# Antibody Fv designs against a Halobacteriovorax lysozyme inhibitor domain protein

The target is a C-type lysozyme inhibitor domain-containing protein from an unclassified Halobacteriovorax.

Target sequence: MKLVKLFIISLITSFAFANSTNISCQGEGYSFSVHENKAVIKTLESTYDVSVKQSGANYTGVLKAEGYLGFRFILKGKEGELKLVGPKSVTKKMKCSIIK

Starting Fv, numbered sequentially along the heavy (H:) and light (L:) chains: VH: QVQLVQSGAEVKKPGSSVKVSCKASGGTSDLATVSWVRQAPGQGLEYLGWIGTVNGVTKYNEKFKGRVTITADKSTSTAYMELSSLRSEDTAVYYCAREEFDVFSDGDGMEYWGQGTMVTVSS VL: DVVMTQSPLSLPVTLGQPASISCRSSQSLLDDEGNNYLYWFQQRPGQSPRRLIYKASNRDSGVPDRFSGSGSGTDFTLKISRVEAEDVGVYYCMQGYQSPYTFGQGTKLEIK

Structure prediction before any mutation:
Amino acid sequence: MKLVKLFIISLITSFAFANSTNISCQGEGYSFSVHENKAVIKTLESTYDVSVKQSGANYTGVLKAEGYLGFRFILKGKEGELKLVGPKSVTKKMKCSIIK
Amino acid sequence: QVQLVQSGAEVKKPGSSVKVSCKASGGTSDLATVSWVRQAPGQGLEYLGWIGTVNGVTKYNEKFKGRVTITADKSTSTAYMELSSLRSEDTAVYYCAREEFDVFSDGDGMEYWGQGTMVTVSS
Amino acid sequence: DVVMTQSPLSLPVTLGQPASISCRSSQSLLDDEGNNYLYWFQQRPGQSPRRLIYKASNRDSGVPDRFSGSGSGTDFTLKISRVEAEDVGVYYCMQGYQSPYTFGQGTKLEIK
Repeated sequence: MKLVKLFIISLITSFAFANSTNISCQGEGYSFSVHENKAVIKTLESTYDVSVKQSGANYTGVLKAEGYLGFRFILKGKEGELKLVGPKSVTKKMKCSIIK
Repeated sequence: QVQLVQSGAEVKKPGSSVKVSCKASGGTSDLATVSWVRQAPGQGLEYLGWIGTVNGVTKYNEKFKGRVTITADKSTSTAYMELSSLRSEDTAVYYCAREEFDVFSDGDGMEYWGQGTMVTVSS
Repeated sequence: DVVMTQSPLSLPVTLGQPASISCRSSQSLLDDEGNNYLYWFQQRPGQSPRRLIYKASNRDSGVPDRFSGSGSGTDFTLKISRVEAEDVGVYYCMQGYQSPYTFGQGTKLEIK
């Protein structure tokens, strides 16, 4: 997928194509950034380069880590929430910037 | 409902290996763990290890390091535990337990257990 | 490894009366987010284990409300408010705080 496409709303619009949005978020010592179908998750001790699937405001994927199976990130305007999902889950609230 | 069905009972000689299967049916989430726990006759529960079924990450009880291998085949929804270099002390019922997680749920995952597989190591 | 110690190991109870099982860990099971990684399981005679309580105090789906868990850190309790005949079996606590997960010795509950 390219910088195609997305939200904009594409105004009634879009008729032609949707845009990708780059997101950079930080909060509570963690960060989450997205470019196209890839994300970088930085925890206090580790950095993970992962694939991400977007559906609306939700960004999800698999996480190859001891103790975490996957992740979800939910964008809420200029804020967001990252959850690392597994037997011991972690939830972090974040402030986000959208990068074009 | 998720059901876990394990492979049948095994009788093994010391020094051999056993591989027990755990097949899940009715599962609703790919994001799951499968844990293996054993129980010697008349004894308590002992944890062997677990695998994340989608990411393949494993964690083993150090007591069994080098003798236990846990794998998963996502295409058949089946996890496996193999125990090598069997000893008479390995005679036990071996259970699998699956926990399913939903990335949108805030609670713990749903837990399911297999029926158990008796492994007898005759000496 | 984290050592889990249960008390009592044998618990005869009169039908309809309360029962209480203690579990103590050799180190704290409480994380920075306020979760206690302590779990209670029931194993009825001839059956697989069944999780009753997760994270110290939360009942699993389908578990009767006469079961409750409490405690934090290193000391935990499972209570049955009124014991029924179907409650006969062995009860285990388990810590899920660090690998390897470890179980207590078990408490055998019997009806007098």

Every structure and outcome here comes from a computational prediction, and none has been measured.

## Design 1: H:T33I and H:N55Y

With H:T33I and H:N55Y, predicted binding is much weaker than for the starting Fv, which remains the running best. H:Thr33 originally rests against target Leu69, while H:Asn55 hydrogen-bonds to the backbone of target Leu63 and Tyr68 and lies against Lys64. A tyrosine probably cannot reproduce those short-range amide bonds, but the variant has no reliable docking geometry to show which substitution is responsible.

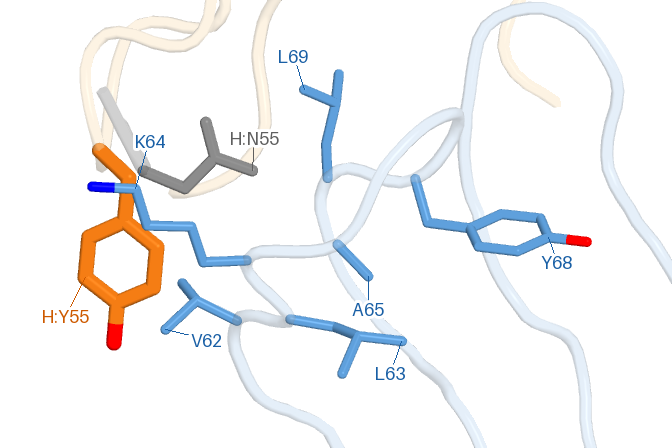
H:N55Y is shown with the old side chain in gray, the new one in orange and target residues, including Leu63, Lys64 and Tyr68, in blue. These views use one predicted model apiece and draw its polar contacts as dashes; the description keeps to bonds found in a majority of the models.

## Design 2: H:V103M and L:Y37M

H:V103M with L:Y37M is favored by the calculation and becomes the running best. In CDR-H3, H:Met103 keeps valine's backbone hydrogen bond to target Arg72 and trades contact with Val85 for Thr60, Phe71 and Arg72. The longer, flexible side chain may fit better across these strands.

L:Met37 only grazes target Pro87, where tyrosine leaned on Lys88. The backbone bonds from H:Phe104 to target Arg72 and from L:Tyr97 to target Lys88 also disappear. That makes H:Met103 the likelier contributor, although its effect is not isolated.

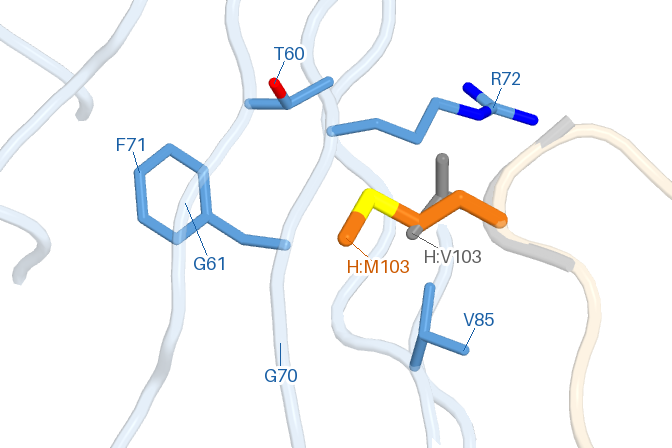
H:V103M is shown among target Thr60, Phe71, Arg72 and Val85.

## Design 3: H:M103V and L:N35D

H:M103V and L:N35D leave predicted affinity essentially unchanged, so the running best keeps both methionines. H:Val103 contacts target Gly70, Phe71, Arg72 and Val85, without the backbone bond to Arg72. L:Asp35, like the asparagine before it, only brushes target Ser89. Valine thus seems workable in this setting, which cautions against crediting the previous gain to H:Met103 alone.

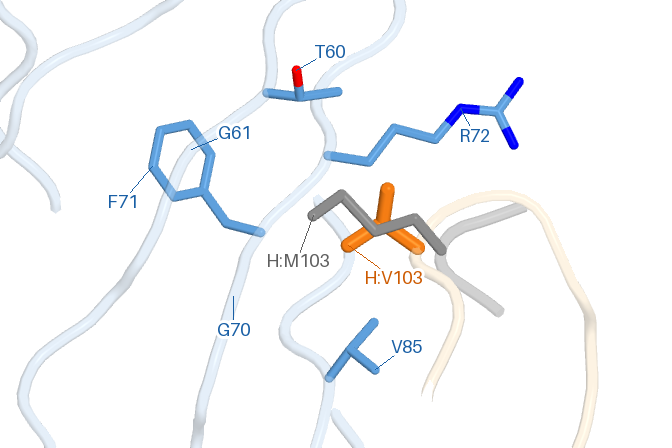
H:M103V appears beside target Gly70, Phe71, Arg72 and Val85.

## Design 4: H:N55F and H:F101T

The pair H:N55F and H:F101T is strongly disfavored by the calculation. In the running best, H:Phe101 covers a largely nonpolar patch formed by target Leu69, Val85, Gly86 and Pro87. Threonine offers much less surface, and phenylalanine at H:55 has no side-chain group to bond with the target backbone. Either loss could matter, but the complex is too uncertain to inspect.

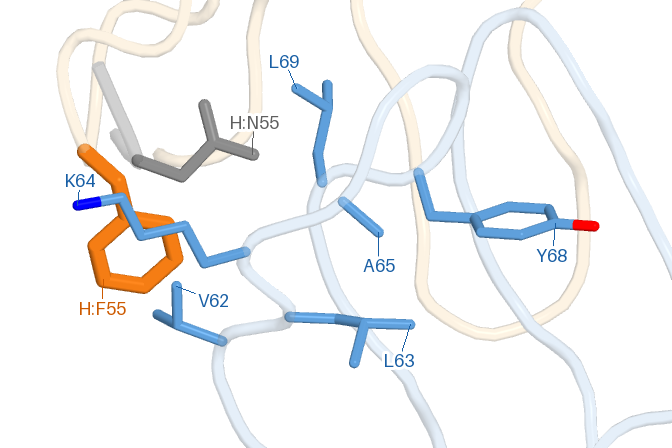
H:N55F is overlaid on the earlier design's pose near target Leu63, Lys64 and Tyr68.

## Design 5: H:F101W and L:N35Y

Combining H:F101W with L:N35Y is predicted to weaken binding greatly, and no dependable pose emerges. Tryptophan keeps H:101 aromatic, but its larger ring may not fit between target Leu69 and Pro87. L:Asn35 has only marginal contact with target Ser89, though a bulky tyrosine there could create a problem of its own.

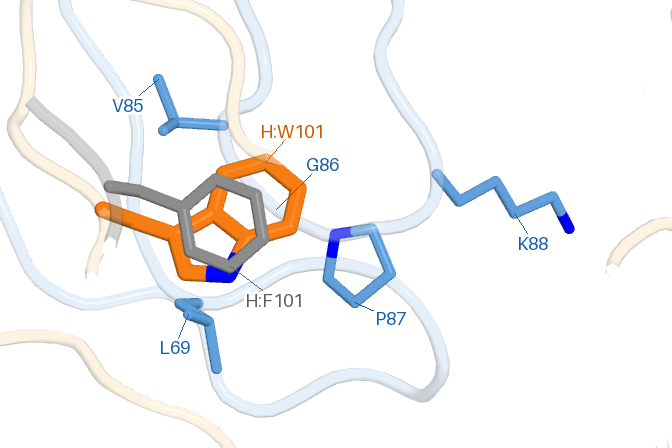
H:F101W is superimposed on the earlier design's pose beside target Leu69, Val85 and Pro87.

## Design 6: H:T33Y and L:K55Y

After H:T33Y and L:K55Y, predicted affinity is far lower. H:Thr33 sits against target Leu69 and Pro87 in the running best, whereas L:Lys55 just skims target Pro87 and Ser89. Tyrosine at H:33 might crowd the patch that H:Phe101 also uses, but there is no trustworthy placement of the variant to confirm it.

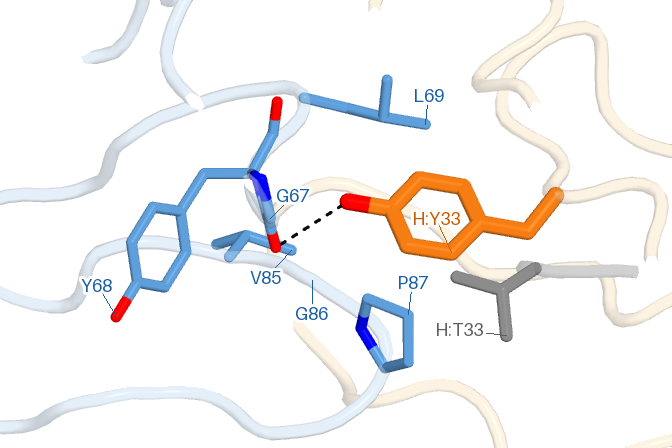
H:T33Y is drawn with target Tyr68, Leu69 and Pro87.

## Design 7: H:F101S and H:M103W

H:F101S together with H:M103W is disfavored by the calculation. H:Ser101 holds none of phenylalanine's contacts. H:Trp103 lies against target Thr60, Gly61, Phe71 and Arg72 and hydrogen-bonds to the backbone of Gly61 and Phe71.

Among other shifts, target Lys83 gains a salt bridge with H:Asp106 but loses its bond to the H:Ser105 backbone. There appears to be room for a large residue at H:103, though perhaps not enough benefit to offset uncovering the nonpolar patch.

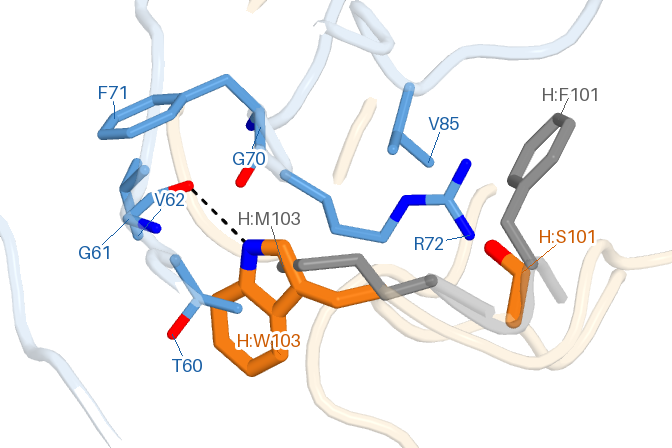
H:M103W and H:F101S are shown with target Thr60, Gly61, Phe71, Arg72 and Val85.

## Design 8: H:L31Q and H:V54I

With H:L31Q and H:V54I, predicted binding is far weaker. H:Leu31 normally meets target Leu69 and Val85, and H:Val54 meets target Val62. Putting a polar amide against two aliphatic side chains seems more disruptive than lengthening valine by one carbon. This is a chemical inference, since the variant cannot be placed with confidence.

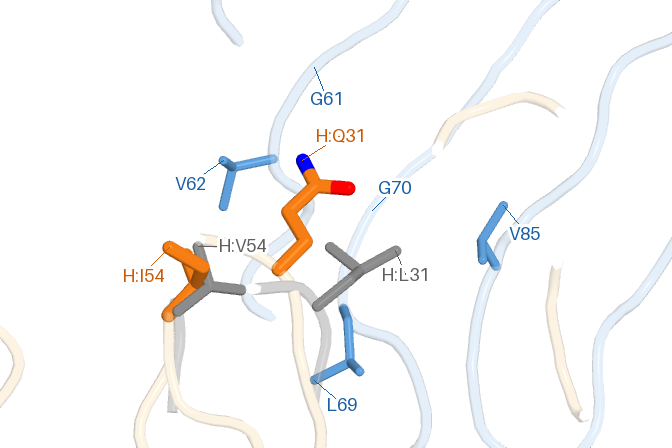
H:L31Q and H:V54I appear near target Val62, Leu69 and Val85.

## Design 9: H:F101L and L:S99Y

H:F101L plus L:S99Y is heavily disfavored by the calculation, and the binding mode is unresolved. Leucine preserves the hydrophobicity of H:Phe101 but lacks its flat face, which may matter over target Gly86 and Pro87. L:Ser99 scarcely reaches target Glu66, so it has little contact to lose, but added bulk there could also contribute.

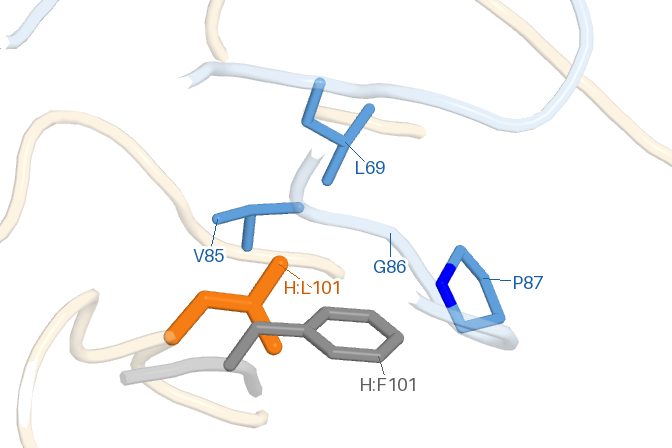
H:F101L is shown against target Leu69, Val85, Gly86 and Pro87.

## Design 10: H:N55E and H:D102L

H:N55E and H:D102L are predicted to weaken binding sharply. Although target Lys64 is nearby, a charged glutamate cannot donate hydrogen bonds to backbone carbonyls as asparagine can, and it is longer. H:Asp102 makes only glancing contact with target Val85. Suspicion therefore falls on H:Glu55, with no reliable structure to settle the matter.

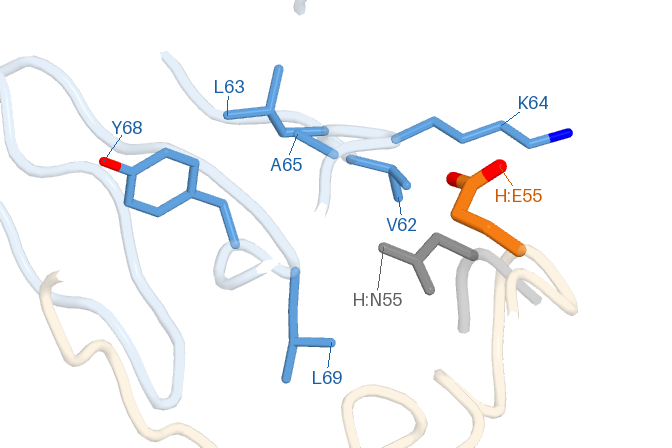
H:N55E is laid over the earlier design's pose alongside target Leu63, Lys64 and Tyr68.

## Design 11: H:F101V and H:S105Y

For H:F101V with H:S105Y, predicted affinity is much lower, and the Fv finds no well-defined position. Valine is probably too short to span the patch beneath H:Phe101. H:Ser105 bonds to target Lys83 through its backbone, which tyrosine could also do in principle, provided the ring does not reshape the loop.

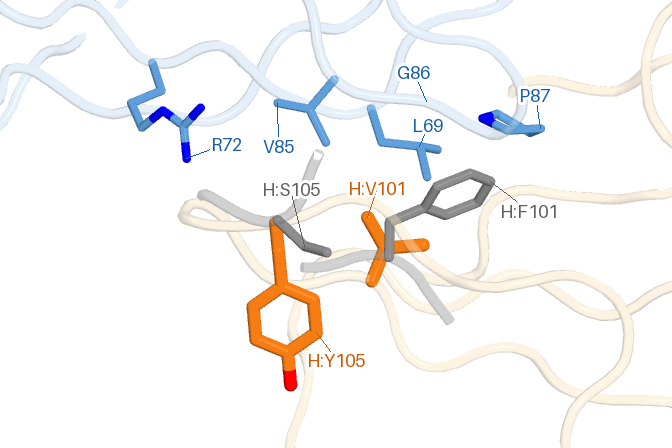
H:F101V and H:S105Y are drawn with target Leu69, Arg72, Val85 and Pro87.

## Design 12: H:L31V and H:T33L

H:L31V and H:T33L make predicted binding much weaker, leaving design 2 as the running best. H:Val31 retains target Leu69 but no longer reaches Val85, while H:Leu33 retains target Pro87 but leaves Leu69. Farther away, some contacts form, but H:Met103 stops packing against target Arg72 and L:Glu33 loses a salt bridge to target Lys92. Both new residues are hydrophobic, so CDR-H1 seems to need a particular shape as well as nonpolar surface.

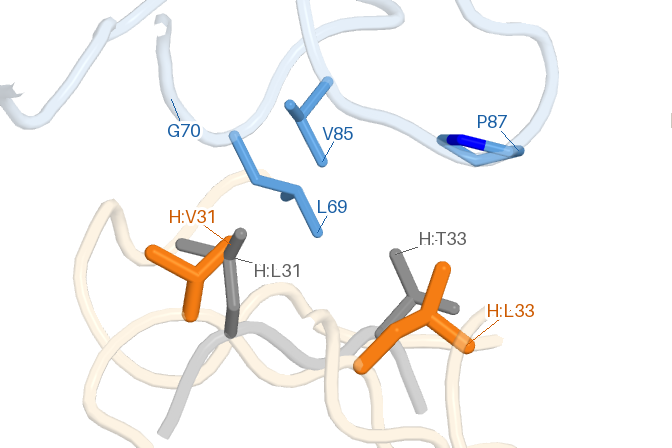
H:L31V and H:T33L appear beside target Leu69, Val85 and Pro87.

## Design 13: H:V54I and H:M110K

H:V54I with H:M110K is predicted to strengthen binding, and both substitutions enter the running best. H:Ile54 contacts target Val62 just as valine did, and neither residue at H:110 touches the target consistently. The contacts do not explain the gain, which might reflect snugger packing or an indirect effect on CDR-H3. The result does make H:L31Q the likelier source of trouble in design 8, which also carries H:Ile54.

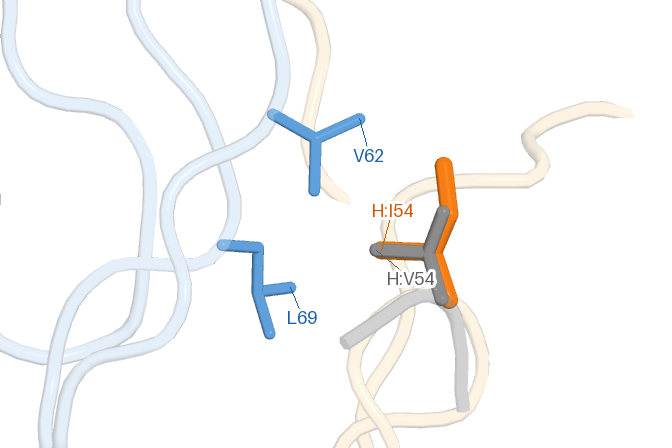
H:V54I is shown next to target Val62 and Leu69.

## Design 14: H:A32R and H:S105E

Adding H:A32R and H:S105E lowers predicted affinity. H:Arg32 stays at the fringe of target Leu69, as alanine did, and H:Glu105 keeps the backbone bond to target Lys83. Contacts are even gained elsewhere, including a salt bridge from H:Asp106 to target Lys83, so they do not account for the decline. Neither new charge finds a salt-bridge partner on the target.

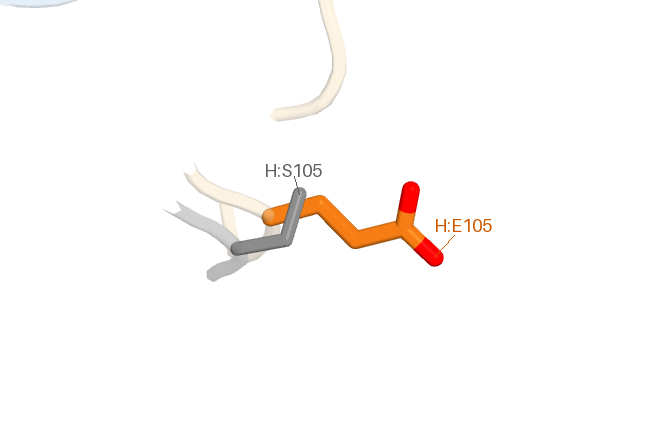
H:S105E is shown with no target residue close enough to draw.

## Design 15: H:N55I and H:D102L

The combination of H:N55I and H:D102L is disfavored by the calculation. H:Ile55 rests on target Lys64 and Leu69 but gives up the hydrogen bonds to Leu63 and Tyr68. Nearby, H:Trp50 loses target Glu66 and H:Ile54 loses target Val62. H:Leu102 gains a backbone bond to target Lys83, so the cost plausibly lies in CDR-H2, where asparagine may hold the loop in register.

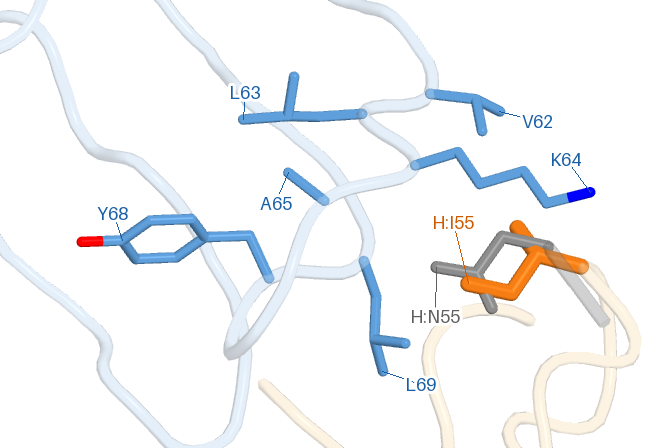
H:N55I appears among target Leu63, Lys64, Tyr68 and Leu69.

## Design 16: H:D102W and L:M37Y

With H:D102W and L:M37Y, predicted binding is stronger, and this design replaces design 13 as the running best. H:Trp102 forms a backbone hydrogen bond to target Lys83, which aspartate only grazed. Leucine makes the same bond in design 15, so it does not require the indole ring.

The restored L:Tyr37 lies against target Lys88, and the L:Tyr97 backbone bond to that lysine returns. An aromatic ring suits lysine's long aliphatic stem, but either substitution, or both, could supply the gain.

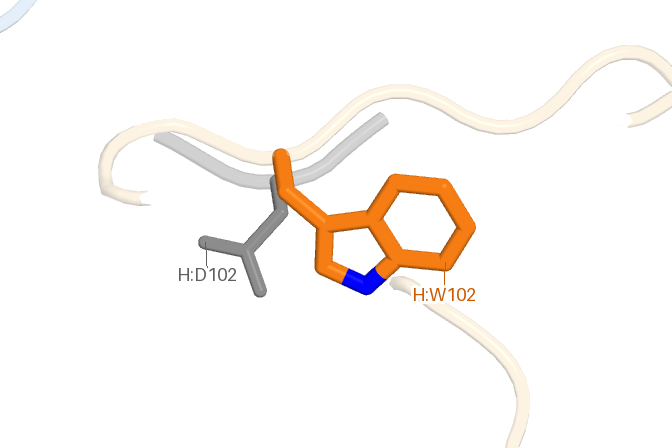
H:D102W is drawn without target residues, as none lies near enough.

## Design 17: H:M103V and L:E33D

H:M103V and L:E33D are predicted to weaken binding, and neither is kept. L:Glu33 hydrogen-bonds to target Tyr30, contacts Val90 and forms a salt bridge with Lys92. Aspartate has the same charge but apparently too little reach, and only brushes target Ser89 and Val90.

H:Val103 keeps the bond to target Arg72 while exchanging Thr60 for Val85, and elsewhere H:Asn55 loses its bond to target Tyr68. Since H:M103V is tolerated in design 3, L:E33D is the stronger suspect, although the backgrounds differ.

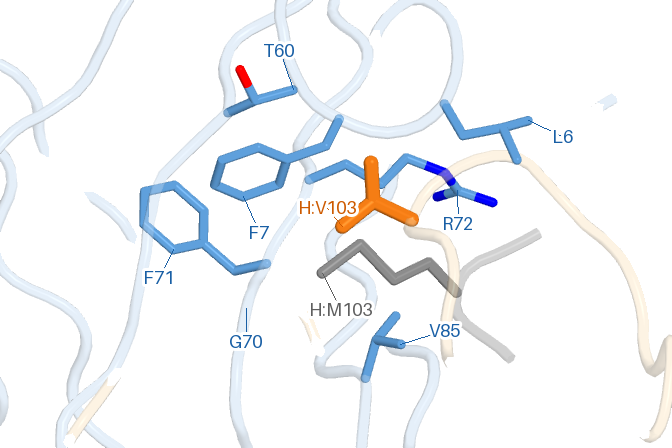
H:M103V is shown with target Thr60, Phe71, Arg72 and Val85.

## The overall best and what the target wants

Design 16 is the overall best, with a confidently modelled interface and much stronger predicted binding than the start. It carries H:V54I, H:D102W, H:V103M and H:M110K, with the original light chain.

Final sequences: VH: QVQLVQSGAEVKKPGSSVKVSCKASGGTSDLATVSWVRQAPGQGLEYLGWIGTINGVTKYNEKFKGRVTITADKSTSTAYMELSSLRSEDTAVYYCAREEFWMFSDGDGKEYWGQGTMVTVSS VL: DVVMTQSPLSLPVTLGQPASISCRSSQSLLDDEGNNYLYWFQQRPGQSPRRLIYKASNRDSGVPDRFSGSGSGTDFTLKISRVEAEDVGVYYCMQGYQSPYTFGQGTKLEIK

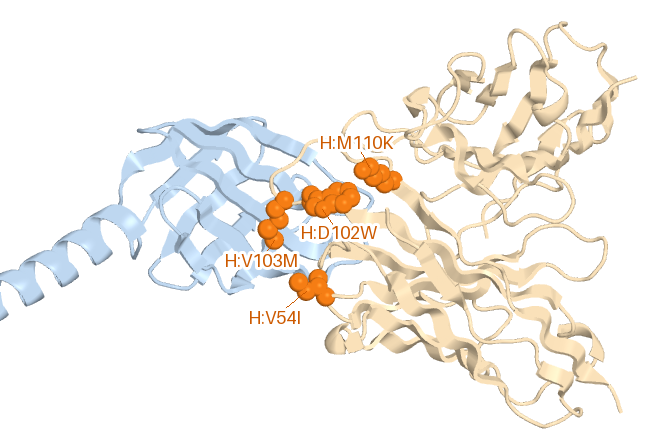
The whole final complex shows the target in pale blue, the binder in pale orange and the side chains that differ from the start as orange spheres.

Because substitutions come in pairs, preferences at single positions are inferences. The predictions most consistently favor closely fitted coverage of target Leu69, Val85, Gly86 and Pro87 by H:Phe101, H:Leu31 and the small H:Thr33. They also favor the short, neutral amide of H:Asn55 against the backbone of target Leu63 and Tyr68. Every design that replaces one of these four binder residues is disfavored.

Around that core, the favored model places aliphatic H:Ile54 on target Val62, H:Val57 on target Lys64 and Ala65, and H:Trp50 and positively charged H:Lys59 at target Glu66. Hydrophobic H:Met103 and H:Phe104 cover the strands around target Thr60 and Arg72, while the CDR-H3 backbone bonds to target Arg72 and Lys83. The light chain supplies aromatic L:Tyr37 and the L:Tyr97 backbone at target Lys88, plus the long acidic side chain of L:Glu33 at target Tyr30 and Lys92.

The predictions argue against resizing H:Phe101, enlarging H:Thr33, making H:Leu31 shorter or polar, replacing the H:Asn55 amide and, more tentatively, shortening L:Glu33. They favor keeping that core intact and exploring the more tolerant positions beside it, such as H:54, H:102 and H:103.